Shaping a nanobody against a DUF6471 protein

The target is a DUF6471 domain-containing protein from Betaproteobacteria, and the sequence used here may be just one domain of it: MVAVRRDWNIEARRLLKREMASAGVGYEELSAALLLQGLNLSPKVLANKVNRGTFTLAFFMQCMAILKVGQVRLA

The site of interest is largely helical. It includes the target's nonpolar A32, A33, L35, L36 and I66, polar Q37 and acidic E29, with V25, G38 and K68 in loops.

The binder is a 123-residue nanobody that starts as: QVQLQESGGGLVQAGGSLRLTCALSERNQVWKHQGWFRQPPGKEREFVASLYDEVPANHYTDSVKGRFTISRDNAENTLYLQMNSLKTEDTAVYYCAAQWLVPSYKWHKQIYWGQGTQVTVSS

A model of the two together, with the target as the first chain:
Amino acid sequence: MVAVRRDWNIEARRLLKREMASAGVGYEELSAALLLQGLNLSPKVLANKVNRGTFTLAFFMQCMAILKVGQVRLA
Amino acid sequence: QVQLQESGGGLVQAGGSLRLTCALSERNQVWKHQGWFRQPPGKEREFVASLYDEVPANHYTDSVKGRFTISRDNAENTLYLQMNSLKTEDTAVYYCAAQWLVPSYKWHKQIYWGQGTQVTVSS
């Protein structure tokens, strides 16, 4: 029996979306905050970037700072 | 309604210095995210520098690193941009921008912009 392999892109997407949902922050709000940090992503482009799950750890950490998340559980 | 007021722009020779000031009228915000942008002649508005009030990580566009310093006076609710070693390429209208949380702990969706202050660097 072949074990089901985890799709790490889906896992990364789920993690970022989970923290957004917990903070009550949508793509419009996150887009505006990222702009003030010098990253010009429209809400649609941002949603696509999040949904692909291929964002860098640096980008993820930037989002966590915006969302005021100091710790993230992986398991 | 404009709640941000920039000042300190002007004409300066290359190599000189200017200090821009942005007065923010709102003091009851739970949380602040503030920065400076600029619009060079014939170009789109671009990011210059920002700070995030509760996470002390100042961000700078590469072309101004080591020359510009963003800072804040919390008692006066004022944001500053110290611009040293100015170059002709720094000529632009400079804008203050802010975003903050409202008392309900939701992000305010709107970025508030100042009117702009002209900085002209002559050779």
């Amino acid at each position: 029996m072949v074990a089901v392999r985890r799709d790490w892109n889906i896992e990364a997407r789920r993690l970022l979306k989970r923290e957004m949902a917990s903070a009550g922050v949508g793509y419009e709000e996150l887009s505006a905050a990222l702009l003030l940090q010098g990253l010009n992503l429209s809400p649609k482009v941002l949603a696509n970037k999040v949904n692909r799950g291929t964002f860098t750890l640096a980008f993820f950490m930037q989002c966590m700072a915006i969302l005021k998340v100091g710790q993230v559980r992986l398991a | 309604q404009v709640q941000l007021q920039e000042s300190g722009g002007g004409l300066v020779q290359a190599g000189g210095s200017l200090r821009l000031t942005c007065a923010l009228s709102e003091r009851n915000q739970v949380w602040k995210h503030q920065g400076w942008f600029r619009q060079p002649p014939g170009k789109e508005r671009e990011f210059v520098a920002s700070l995030y009030d509760e996470v002390p990580a100042n961000h700078y566009t590469d072309s101004v690193k080591g020359r510009f310093t963003i800072s804040r006076d919390n008692a006066e609710n004022t944001l500053y941009l110290q611009m040293n070693s100015l170059k002709t390429e720094d000529t632009a209208v400079y804008y203050c921008a802010a975003q903050w949380l409202v008392p309900s702990y939701k992000w305010h969706k709107q970025i508030y912009w100042g009117q702009g202050t002209q900085v002209t660097v002559s050779s």

Residues are numbered sequentially along each chain, without an antibody numbering scheme. All structures and outcomes here are computed predictions, not measurements. Each candidate makes substitutions in the binder's loops (CDR1, CDR2 and CDR3) and is compared with the parent sequence, the best design so far.

The first candidate, Y52D/Q99L/H108K, changes CDR2 and CDR3. The starting nanobody cannot be placed reliably on the target, so its residues have no assignable contacts. The verdict on this trio? Detrimental, by prediction. The variant has no dependable placement either, so contacts cannot explain the loss.

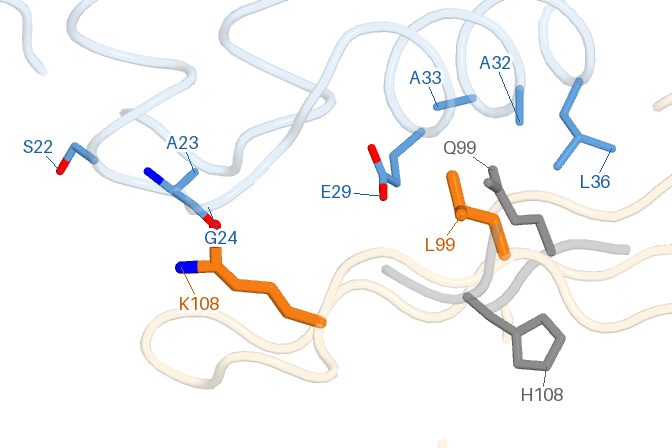
Binder substitutions Q99L and H108K near target E29, A32, A33 and L36, with old side chains gray, new ones orange and target residues blue. Only one of the repeated predictions is pictured each time, with dashes for its possible hydrogen bonds; the discussion ignores those that don't recur across predictions.

W31R/W107F/I111W replaces tryptophans in CDR1 and CDR3 and adds another in place of an isoleucine. Would it bind more weakly than the parent sequence, or more strongly? More weakly, the prediction says. Rearranging these large side chains leaves the binding mode unresolved.

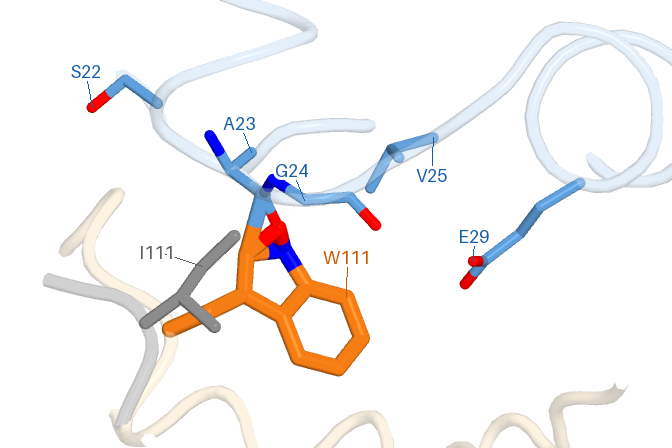
Binder substitution I111W with target S22, A23, G24, V25 and E29.

K32I trades a CDR1 lysine with no known partner for a branched hydrophobic residue. What is that likely to do to binding? Likely nothing, as the two are predicted to be about equal. Placement remains uncertain, and the lysine stays.

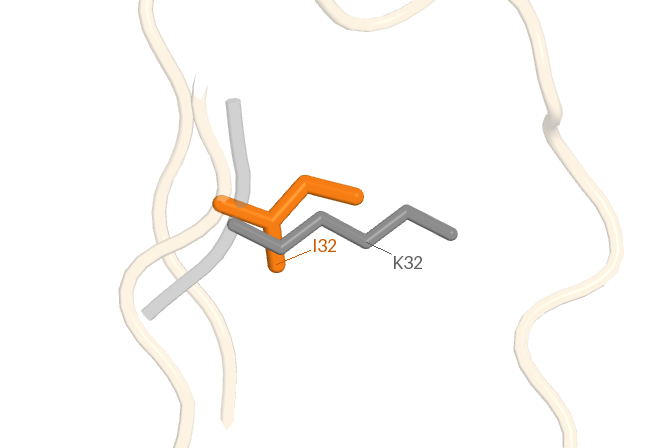
Binder substitution K32I, with no target residue close enough to draw.

W107S shrinks a CDR3 tryptophan to a small polar serine. Is the predicted effect on affinity enhancing, neutral or detrimental? Detrimental. The ring might offer useful surface or support the loop, but without a credible complex that is a guess.

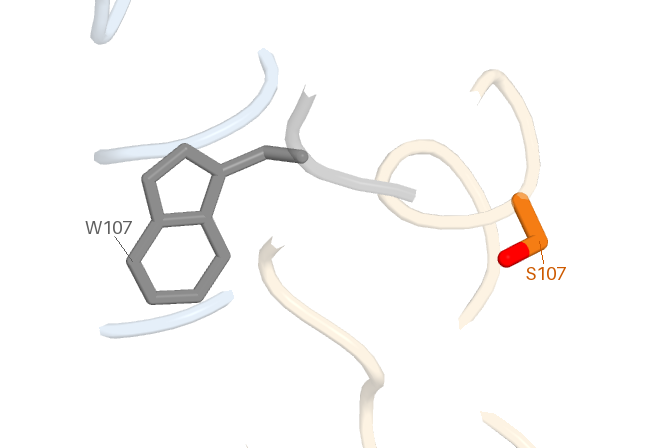
Binder substitution W107S, with no target residue within drawing range.

S50T/Y52D/E54D works entirely within CDR2, adding a methyl group, turning a tyrosine into an acid and shortening another acid. Is this a poorer binder than the parent sequence? Yes, it is predicted to be. Again, no trustworthy contacts emerge to say why.

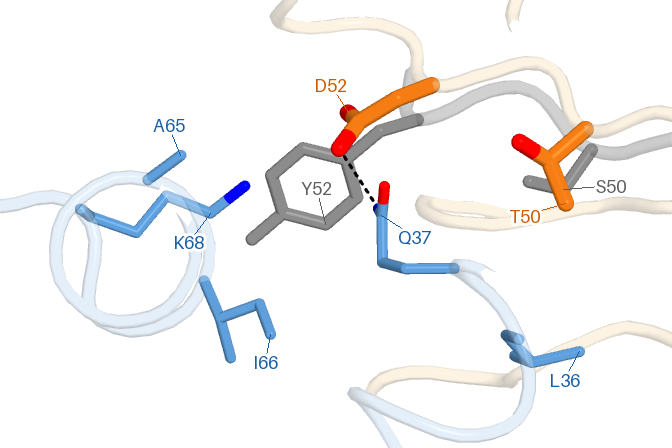
Binder substitutions Y52D and S50T with target L36, Q37, I66 and K68.

W31R/S50T/Y52Q swaps aromatic residues in CDR1 and CDR2 for polar ones and repeats the threonine. How does it fare? The predicted effect is detrimental. The binding mode is still undefined, and the starting design remains the parent sequence.

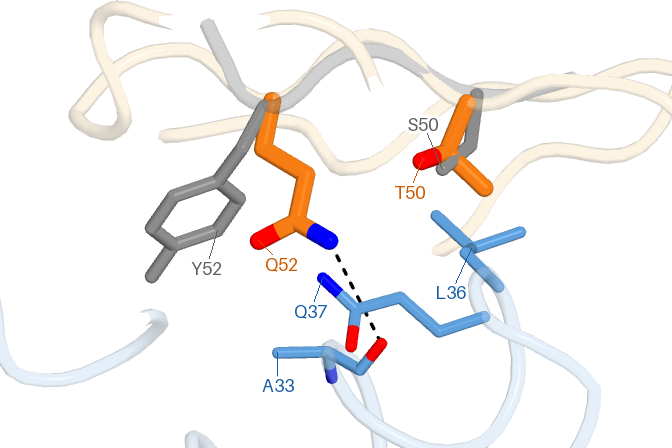
Binder substitutions Y52Q and S50T with target A33, L36 and Q37.

Q34A/P103K/I111L trims a CDR1 glutamine and replaces a proline and an isoleucine in CDR3, none with established contacts. Should we expect weaker or stronger binding? Stronger, most likely, and the nanobody now has a credible modelled position. Its L111 rests against target A32, L35 and L36, while its A34 grazes target L36 and its K103 finds no lasting partner.

Leucine plausibly suits this nonpolar helix face, and alanine may make room for it, though the three substitutions cannot be credited separately. All enter the parent sequence.

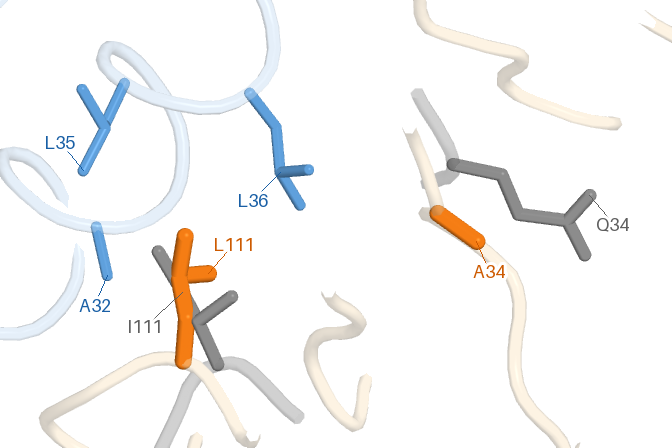
Binder substitutions I111L and Q34A with target A32, L35 and L36.

Q99R alters a CDR3 glutamine that hydrogen bonds to the backbone of target E29 and lies against target A32 and A33. What is arginine likely to do to binding? Diminish it, according to the prediction. The placement becomes unreliable again, perhaps because a long, charged side chain fits poorly over two alanines, even with a glutamate nearby.

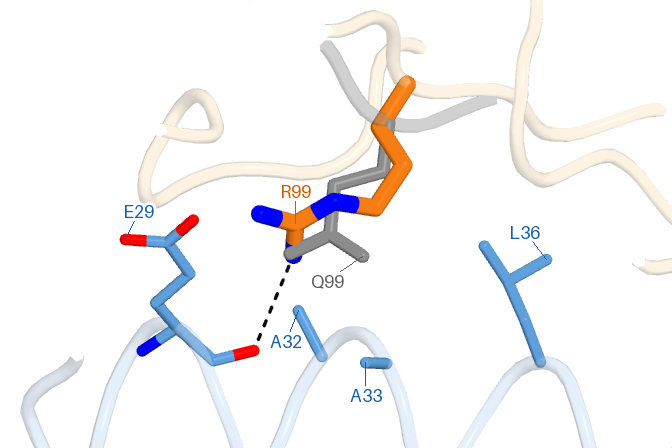
Binder substitution Q99R with target E29, A32, A33 and L36.

H33M/Y52D/Q99L replaces that same glutamine, along with a CDR1 histidine touching target L36 and a CDR2 tyrosine touching target Q37. Does this count as enhancing, neutral or detrimental for predicted affinity? Enhancing, and the candidate becomes the parent sequence. Binder M33 spans target A33, L36 and Q37, and binder D52 forms a salt bridge with target K68. Binder L99 gives up the hydrogen bond but still covers both target alanines.

Broader nonpolar packing and a matched charge probably account for the gain. Y52D and Q99L also appeared in the unsuccessful first candidate, so their value seems to depend on the surrounding sequence.

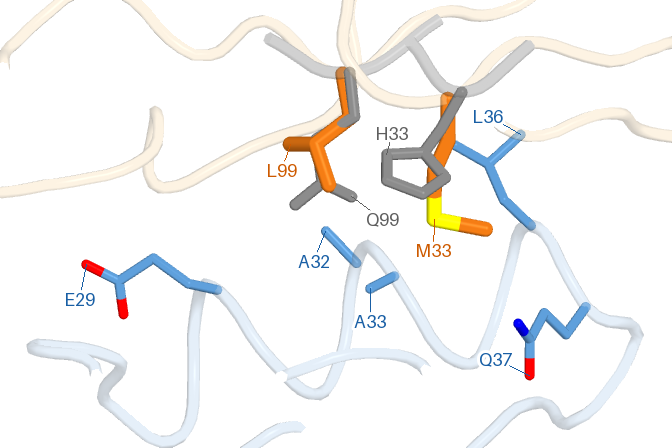
Binder substitutions Q99L and H33M with target E29, A32, A33, L36 and Q37.

Y105F removes the hydroxyl from a CDR3 tyrosine that makes no consistent contact with the target. Is the variant a poorer binder? No, it is predicted to be equivalent. Phenylalanine finds no regular partner either, which likely explains the indifference, and tyrosine is retained.

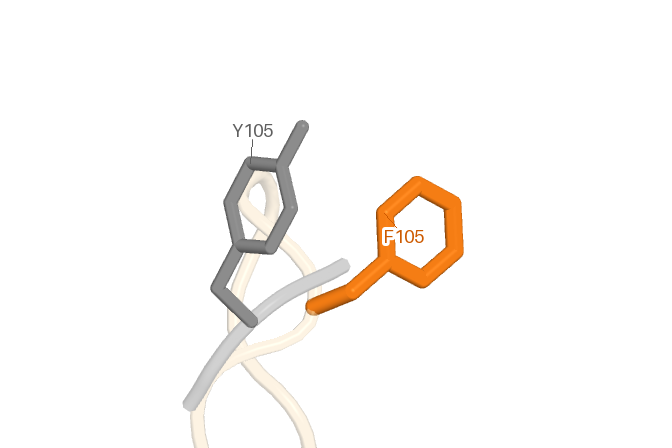
Binder substitution Y105F, with no target residue near enough to show.

A34F/W107V/L111F changes the alanine grazing target L36, a tryptophan lying against target V25, E29 and I66, and the leucine on target A32, L35 and L36. What is the verdict? Strongly detrimental in the prediction, with no reliable placement left. Two new rings may crowd the helix around target L36 just as valine removes a broad contact, but any of the three could dominate.

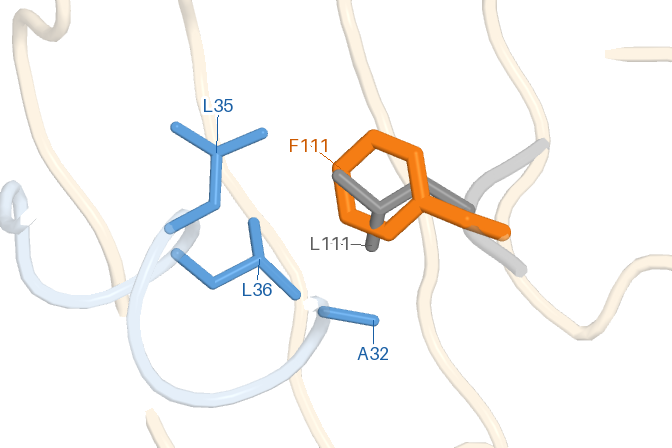
Binder substitution L111F with target A32, L35 and L36.

S50A removes the hydroxyl from a CDR2 serine that touches target L36 and hydrogen bonds to its backbone. Would binding be weaker or stronger? Weaker, most likely, and the modelled complex loses its definition. Because this substitution comes alone, it suggests that the hydrogen bond helps hold the nanobody in position.

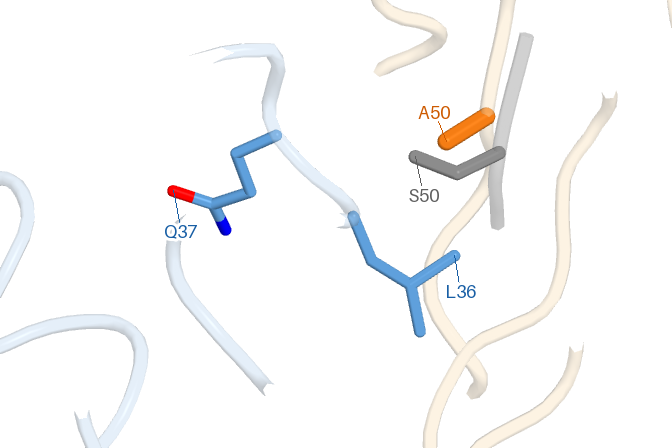
Binder substitution S50A with target L36 and Q37.

S50D/V55N/L111K puts charges in place of that serine and the leucine on target A32, L35 and L36, and changes a CDR2 valine with no stable contact. What should happen to binding? It is predicted to diminish. The nanobody sits differently, with its D50 against target R14, its N55 brushing target I10 and E11, and its K111 unpartnered. Burying charges beside target L36 probably makes the earlier arrangement too costly.

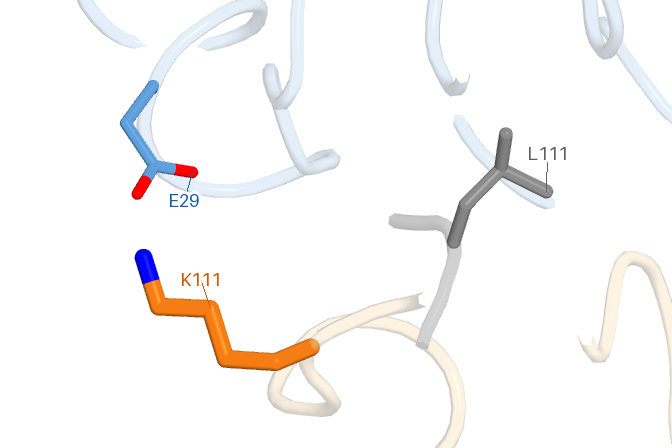
Binder substitution L111K with target E29.

K109W replaces a CDR3 lysine lying against the target's acidic E28 and E29. Is the computed effect on affinity enhancing, neutral or detrimental? Enhancing, and the tryptophan is carried forward. Binder W109 contacts target V25, E29, A33 and I66 and makes a backbone hydrogen bond to E29. Its broad ring likely covers nonpolar surface that lysine cannot use well.

Other contacts adjust too. Binder framework residue W113 gains target L35, binder W107 lets go of target V25 and E29, and binder D52 loses its salt bridge to target K68.

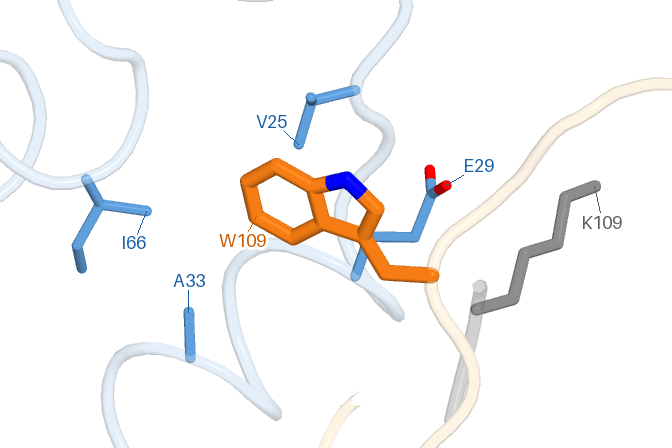
Binder substitution K109W with target V25, E29, A33 and I66.

M33K/S50V/H108N changes the methionine on target A33, L36 and Q37, the serine bonded to target L36, and a CDR3 histidine skimming target E29. Is this a poorer binder than the parent sequence? Yes, a far poorer one by prediction. Binder K33 touches target L36 and Q37, binder V50 meets target L35 and L36, and binder N108 reaches target K68.

The whole nanobody shifts. Its framework residues F37 and F47 leave target L36 for A32 and L35 respectively, F47 also loses target Q37, and binder R45 pairs with target E28. These new contacts apparently cannot offset a missing hydrogen bond and a charge beside the hydrophobic patch.

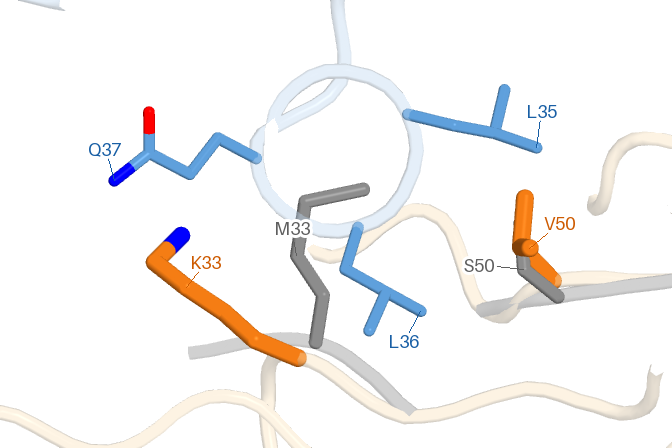
Binder substitutions M33K and S50V with target L35, L36 and Q37.

W31I/D53Y/H108K replaces a CDR1 tryptophan with no persistent contact, a CDR2 aspartate salt-bridged to target K68, and the histidine skimming target E29. The verdict here? Beneficial, by prediction, and all three join the parent sequence. Binder I31 and Y53 have no steady partners, and binder K108 only brushes target E29. Binder D52 regains the salt bridge to target K68, but exchanging one bridge for another does not clearly explain the improvement.

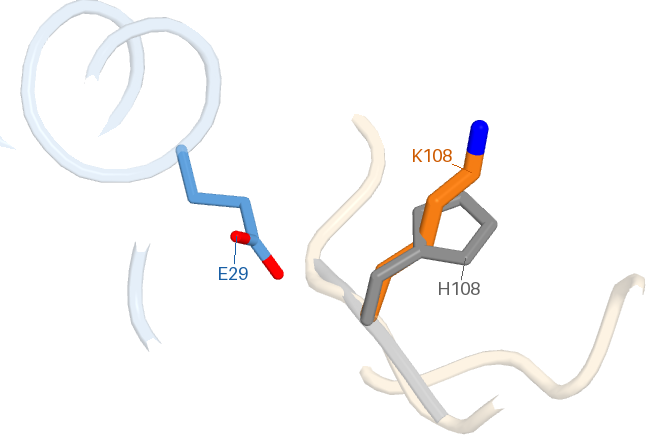
Binder substitution H108K with target E29.

V30I/M33Q/A34E alters CDR1 at a valine without a regular partner, the methionine on target A33, L36 and Q37, and the alanine beside target L36. Would it bind more weakly or more strongly? Much more weakly, the prediction says. Binder Q33 keeps only target L36, binder E34 just grazes that leucine, and binder I30 stays unengaged. Although binder L99 picks up target A32, thinner packing and an acid beside a hydrophobic residue probably cost more.

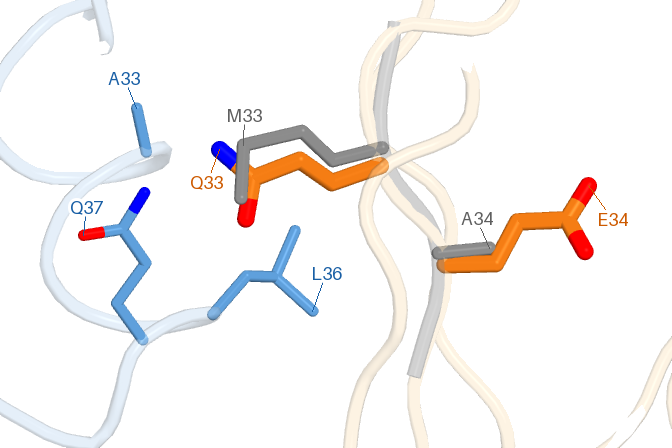
Binder substitutions M33Q and A34E with target A33, L36 and Q37.

The best design overall carries W31I/H33M/Q34A/Y52D/D53Y/Q99L/P103K/H108K/K109W/I111L. It has a confidently modelled interface and is predicted to bind far better than the start: QVQLQESGGGLVQAGGSLRLTCALSERNQVIKMAGWFRQPPGKEREFVASLDYEVPANHYTDSVKGRFTISRDNAENTLYLQMNSLKTEDTAVYYCAALWLVKSYKWKWQLYWGQGTQVTVSS

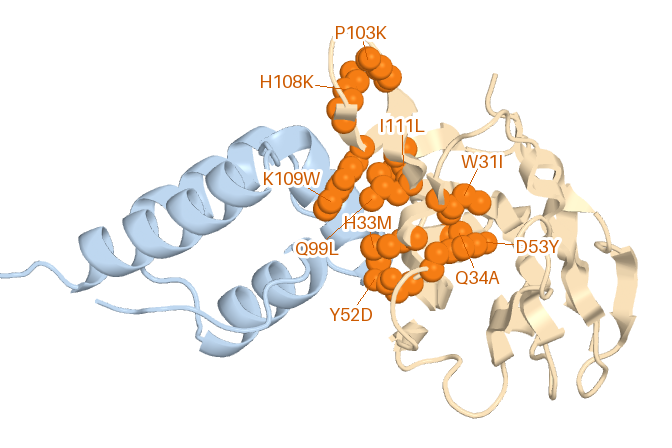
The whole final complex, with the target pale blue, the binder pale orange and side chains that differ from the start as orange spheres.

The predictions favor a binder that surrounds target L36 and its helical neighbors with nonpolar side chains. Binder M33, L99 and L111 do this alongside framework F37, F47 and W113. Tryptophan at binder position 109, the one gain traced to a single substitution, extends the coverage to target V25 and I66.

They also favor a few well-placed polar residues. Serine at binder position 50 hydrogen bonds to the backbone of target L36, and every candidate replacing it fares worse. Binder H59 rests against target Q37, while the acids D52 and E54 in CDR2 pair with target K68.

The predictions argue against arginine at binder position 99 and against losing the serine hydroxyl at 50. Less directly, since these changes come in groups, they disfavor lysine or glutamine at 33, a bulky or acidic residue at 34, and phenylalanine or lysine at 111. The preferred binder fits the helix with uncrowded hydrophobic side chains and keeps its interface charges where the target offers an opposite one.